A leucine on one strand of the target, a Tat pathway signal sequence domain protein from Alphaproteobacteria, lay at the centre of the site, where it met both a strand and a helix of a 64-residue minibinder.

Target sequence: MRTVSAVAALMSALAVMGPTANAQESAGGQARDEDSSVLAELNKVETVEAGCRSFFLFRNGTDTTLTGFEMSLAVLDRDGIIDRLLTIDAAPLPARRTTLKLFDIPDMACEDVGELILHDIATCADDAGRTIDCFDLLRLSSRAGIPFVP

Starting binder sequence: MIDIDLLDKGWIRLEVDENGKIIGASNKLLEKDPELAESIYEIVSQLFDVDKEEFLKKFNEAVA

This is the structural model for those sequences.
Amino acid sequence: MRTVSAVAALMSALAVMGPTANAQESAGGQARDEDSSVLAELNKVETVEAGCRSFFLFRNGTDTTLTGFEMSLAVLDRDGIIDRLLTIDAAPLPARRTTLKLFDIPDMACEDVGELILHDIATCADDAGRTIDCFDLLRLSSRAGIPFVP
Amino acid sequence: MIDIDLLDKGWIRLEVDENGKIIGASNKLLEKDPELAESIYEIVSQLFDVDKEEFLKKFNEAVA
Repeated sequence: MRTVSAVAALMSALAVMGPTANAQESAGGQARDEDSSVLAELNKVETVEAGCRSFFLFRNGTDTTLTGFEMSLAVLDRDGIIDRLLTIDAAPLPARRTTLKLFDIPDMACEDVGELILHDIATCADDAGRTIDCFDLLRLSSRAGIPFVP
Repeated sequence: MIDIDLLDKGWIRLEVDENGKIIGASNKLLEKDPELAESIYEIVSQLFDVDKEEFLKKFNEAVA
């Protein structure tokens, strides 16, 4: 006489919650934020006759092509004293692309460079020419043994 | 795919497949610099498993 009670309990196995959620979860905003950044990496330096040759690797993780991208860098010596300011024009940075860019720090051996500080982003513009706030997009790193920091 | 922008020295663009083979190259390089080619290879090899001789050959063939 204990026959039918267990069968009714499985009617509520609604694995259908997925279909109703599909319509509203089209935009993974967090994933876009993590992928919506620009990595600027000081990847390598080497001393050449002209100075300290610096190789910057840019990874544009956004859907926006940057047609204006100028960094103002403070170059510090090994005592932490500012030697000079440099403006580096790294544009264009095509959307979703990796770009390797070469810049020379003139008349300075790499062993004398103590640190690069991102002092300012003088220009940051999209492909429509609209000025945007690139500090929120930009992440800095270094593999070259010289810190590259904001 | 990687763009290599050398500012006043020109540029190179490489297309690389999943096996690290270079499947396309285009460029406008204004000067030869074998030491620069070696330095660029060291960076590219961090990103892709590209054969060094193949990279240097393609890099040097691309000089205008």

The binder's first strand paired with the backbone of target T98, L100 and L102, while its first helix covered target F55, L57 and L100. All structures and binding outcomes were computed, and none was measured. Each trial mutated the baseline, the best design up to that point.

## Trial 1: D5V/L7M

The D5V/L7M variant's predicted affinity was about unchanged, and the baseline stayed. On the first strand, V5 lost the salt bridge to target K101 but kept the backbone pairing, which needs no acidic side chain. M7 lay against target L102 and F103, as leucine had.

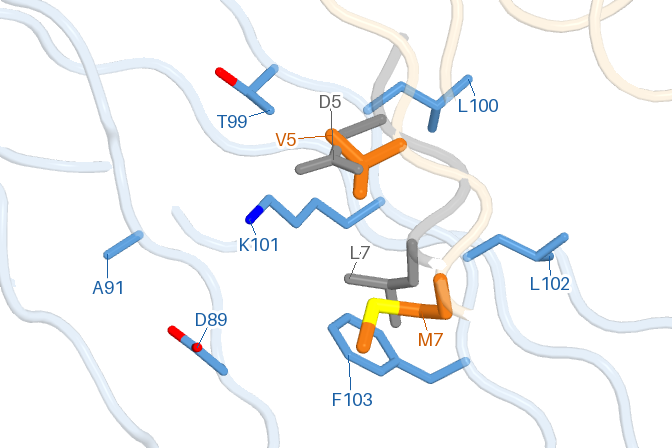
D5V/L7M near target K101, L102 and F103, with old side chains gray, new ones orange and target residues blue. Here and below, any dashes link polar atoms that lie close in one sampled model; the discussion ignores those that don't recur across predictions.

## Trial 2: L7Q/L30K

The L7Q/L30K variant was predicted to bind better and became the baseline. Binder L7 had rested against target L102 and F103, whereas Q7 only grazed them and D89. Loop position 30 made no lasting target contact in either form, so the contacts did not explain the gain.

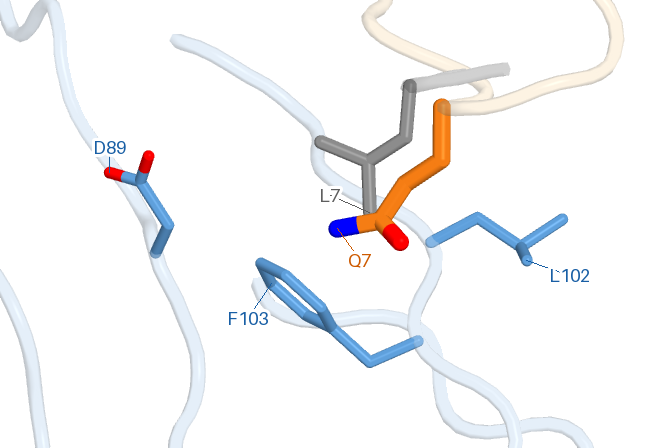
L7Q beside target D89, L102 and F103.

## Trial 3: M1E/I43S

In predicted binding, M1E/I43S made the binder far inferior to the baseline. Helix residue I43 had nestled among target N43, K44, F55 and L100; serine offered only a hydrogen bond to N43, and the binder shifted. Lost hydrophobic packing probably outweighed E1's new bonds to target R97 and T98.

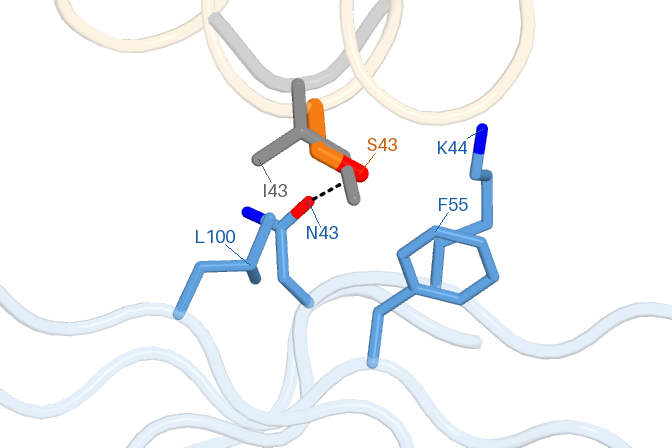
I43S among target N43, K44, F55 and L100.

## Trial 4: M1S

Modelled with the target, the M1S variant appeared to bind more strongly and was carried forward. The binder's terminal methionine had leaned on target R97, while serine only brushed R97 and T98. A small polar residue may suit this chain end better, although no new bond accounted for the gain.

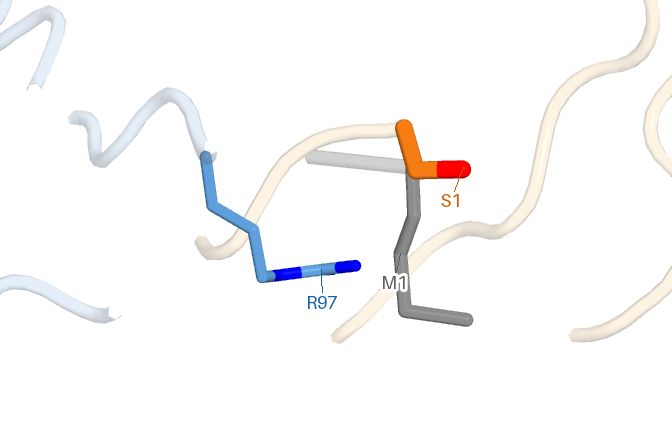
M1S beside target R97.

## Trial 5: K9V/I40M

With K9V/I40M, predicted affinity fell sharply. In the baseline, second-strand K9 sat near target R53, and helix residue I40 contacted target L100. The variant could not be placed reliably on the target, leaving the cause unresolved.

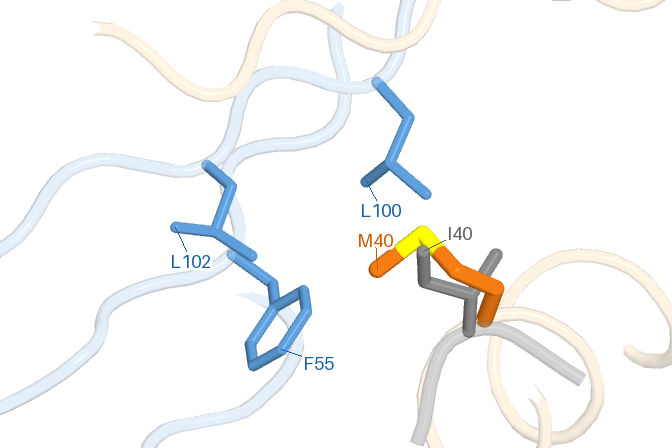
I40M with target F55, L100 and L102.

## Trial 6: I2L/Q7Y/K9Y

The I2L/Q7Y/K9Y variant's computed affinity decreased. L2 preserved the contact with target T98, and Y9 replaced a like-charge pairing with packing and a hydrogen bond to target R53. In this baseline, Q7 bonded to the backbone of target L102 and contacted F103; Y7 bonded to the backbone of target D89 instead and left F103. That rearrangement may have cost more than Y9 added.

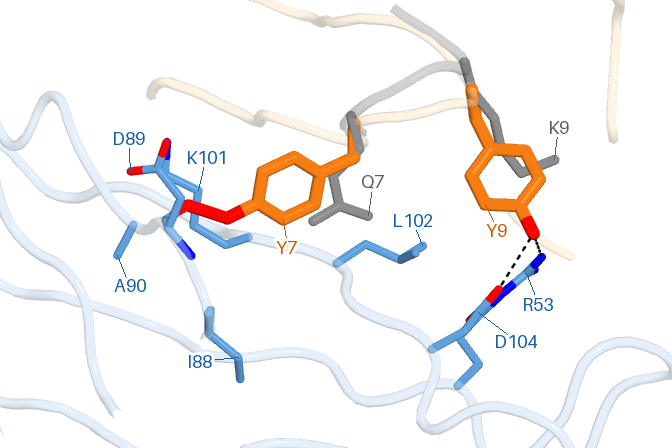
Q7Y/K9Y near target R53, D89, K101 and L102.

## Trial 7: D3L/L47Y

The D3L/L47Y variant was predicted to bind worse and was dropped. First-strand L3 kept the backbone pairing but lost the salt bridge to target R97. On the helix, Y47 retained target L57 and added hydrogen bonds to E41 and N43, but binder I40 lost target L100. Either loss could have contributed.

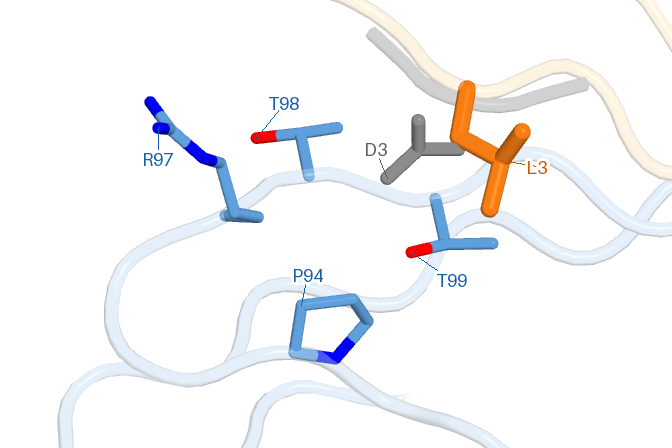
D3L near target R97, T98 and T99.

## Trial 8: S1D/Q46Y

In modelled binding, S1D/Q46Y left the binder inferior to the baseline. D1 gained a salt bridge to target R97. Helix residue Q46 had hydrogen-bonded to target N43 and R143, but Y46 held only R143, and binder I40 lost target L100. The bulky ring may have disturbed the seating of the helix.

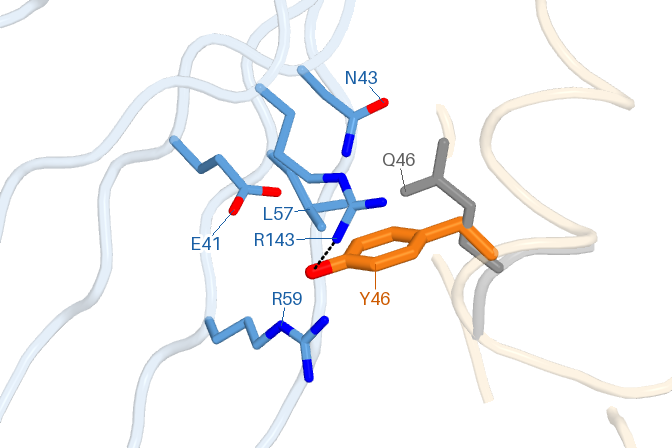
Q46Y near target N43 and R143.

## Trial 9: D3L/Q7V/S39V

The D3L/Q7V/S39V variant, modelled in the complex, seemed a weaker binder. Each nonpolar replacement removed a polar bond: binder D3's to target R97, Q7's to the target L102 backbone, and helix residue S39's to target E46. The packing that remained apparently did not compensate.

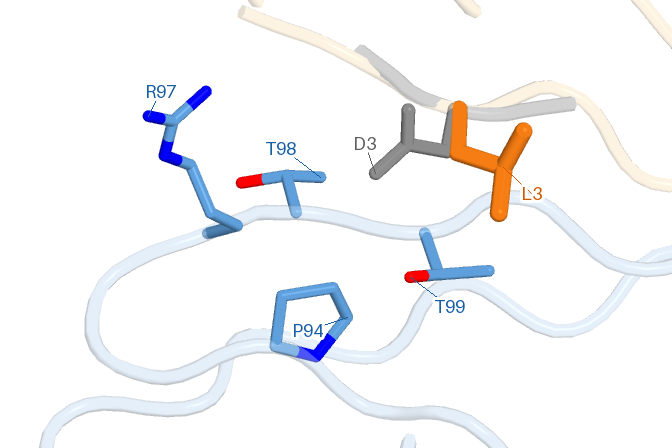
D3L with target P94, R97 and T99.

## Trial 10: D3I/I4V/L47A

After D3I/I4V/L47A, expected affinity dropped steeply. I3 traded the salt bridge to target R97 for packing against P94 and R97, and V4 still touched target L100. A47 lost target L57 and scarcely reached R59. Lost charge pairing and shorter hydrophobic side chains were both plausible causes.

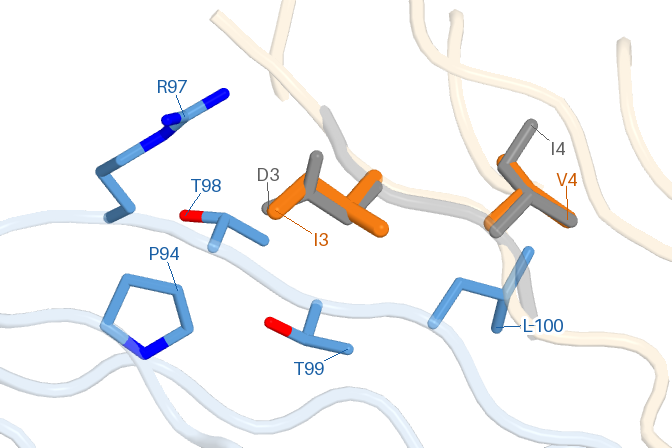
D3I/I4V near target P94, R97 and L100.

## Trial 11: D49P

The D49P variant's predicted affinity was roughly maintained, and the mutation was not adopted. Neither residue at this binder loop position engaged the target consistently, which probably explained the tolerance.

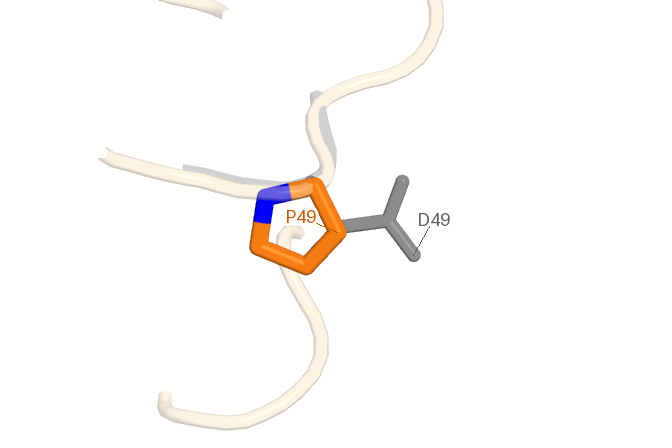
D49P, with no target residue near enough to draw.

## Trial 12: D5Q/L6W/E15Y

The D5Q/L6W/E15Y variant was computed to bind far worse and was discarded. Q5 lost the salt bridge to target K101, and second-strand Y15 lost the one E15 had made to target R97. W6, like leucine, contacted target L102. Because losing the K101 bridge was tolerated in trial 1, tryptophan's bulk or the removal of E15 seemed likelier causes.

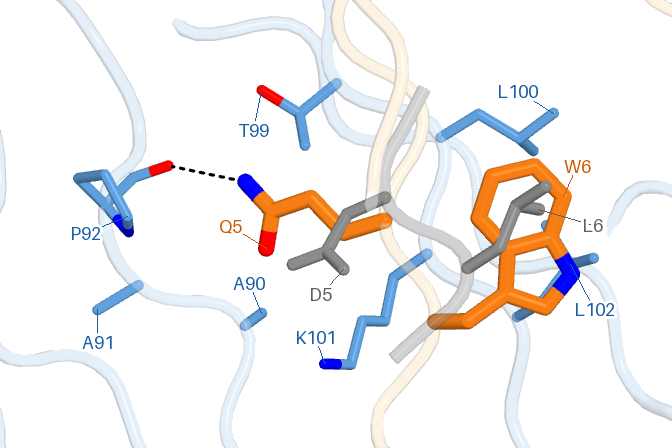
D5Q/L6W near target P92, K101 and L102.

## Trial 13: D3N/L36F

D3N/L36F put the binder far below the baseline in predicted binding. N3 kept aspartate's shape and backbone pairing but lacked its charge for target R97. Helix residue F36 still met target F55 and L102, yet binder L6 lost L102 and binder S39 lost F55, suggesting that the ring crowded its neighbours.

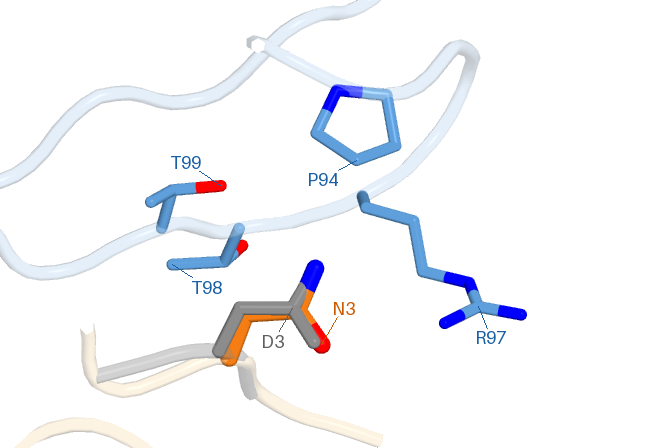
D3N beside target R97, T98 and T99.

## Trial 14: K9R/N27G/E35K

Modelled with the target, the K9R/N27G/E35K variant appeared a much stronger binder and became the baseline. R9, like lysine, placed a positive charge near target R53. Binder positions 27 (third strand) and 35 (first helix) had no persistent target contact before or after, and binder D5 lost a backbone hydrogen bond to target L102. These contacts did not account for the gain.

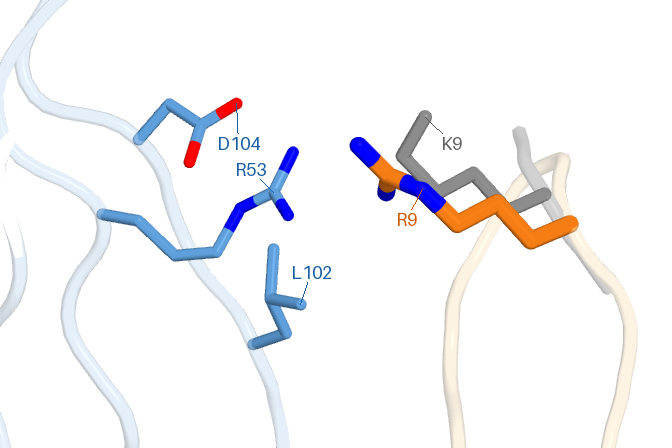
K9R near target R53, L102 and D104.

## Trial 15: L6F/E15M/E42A

With L6F/E15M/E42A, computed affinity fell greatly. F6 kept leucine's contact with target L102, but M15 lost the salt bridge to target R97, and helix residue A42 lost that to target K44. As in trial 12, an aromatic residue at position 6 coincided with lost charge pairs, so their effects could not be separated.

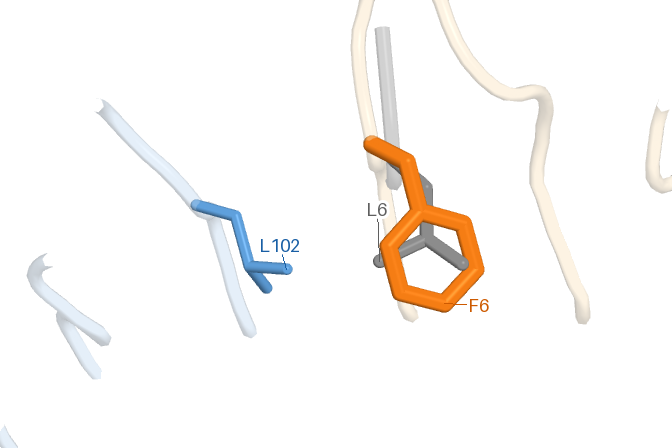
L6F beside target L102.

## Trial 16: E31N/F59V

The E31N/F59V variant brought no clear gain or loss in predicted binding, and the baseline stood. Binder positions 31 (a loop) and 59 (second helix) made no stable target contact in either form. Binder D5 regained its backbone bond to target L102 without evident benefit.

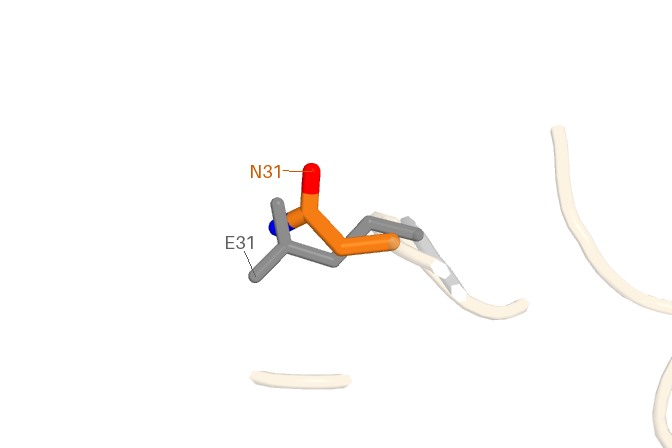
E31N, with no target residue close enough to show.

## Best design and target preferences

The best design came from trial 14 and carried M1S/L7Q/K9R/N27G/L30K/E35K. It was predicted to bind far better than the starting binder, with a confidently modelled interface.

Final binder sequence: SIDIDLQDRGWIRLEVDENGKIIGASGKLKEKDPKLAESIYEIVSQLFDVDKEEFLKKFNEAVA

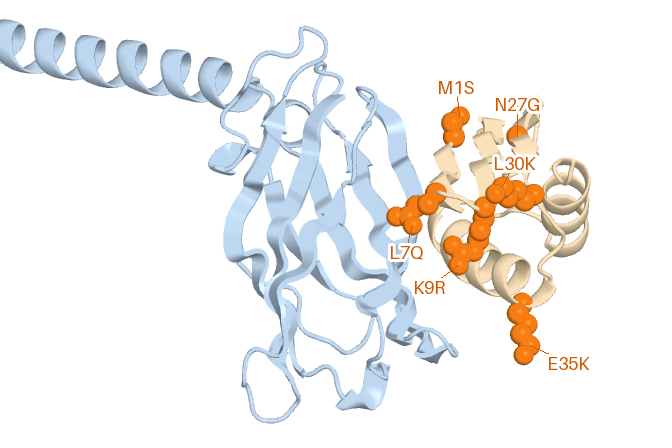
The final complex, with the target pale blue, the binder pale orange and side chains that differ from the start as orange spheres.

The predictions favored a binder strand paired with the target backbone around T98 and L100, with aliphatic side chains at binder I4, L6, L36, I40, I43 and L47 covering target F55, L57, L100 and L102. Around this patch, they favored acidic D3 and E15 facing target R97, E42 facing target K44, and hydrogen bonds from S39 to target E46 and from Q46 to target N43 and R143. Most of these preferences were inferred from combined mutations. Serine at binder position 1 was the only gain isolated; Q7 and R9 arrived alongside mutations away from the interface.

The models disfavored variants that removed the charge at binder position 3, 15 or 42, shrank 43 or 47, or placed aromatic rings at 6, 36, 46 or 47. New salt bridges or hydrogen bonds elsewhere did not rescue such variants.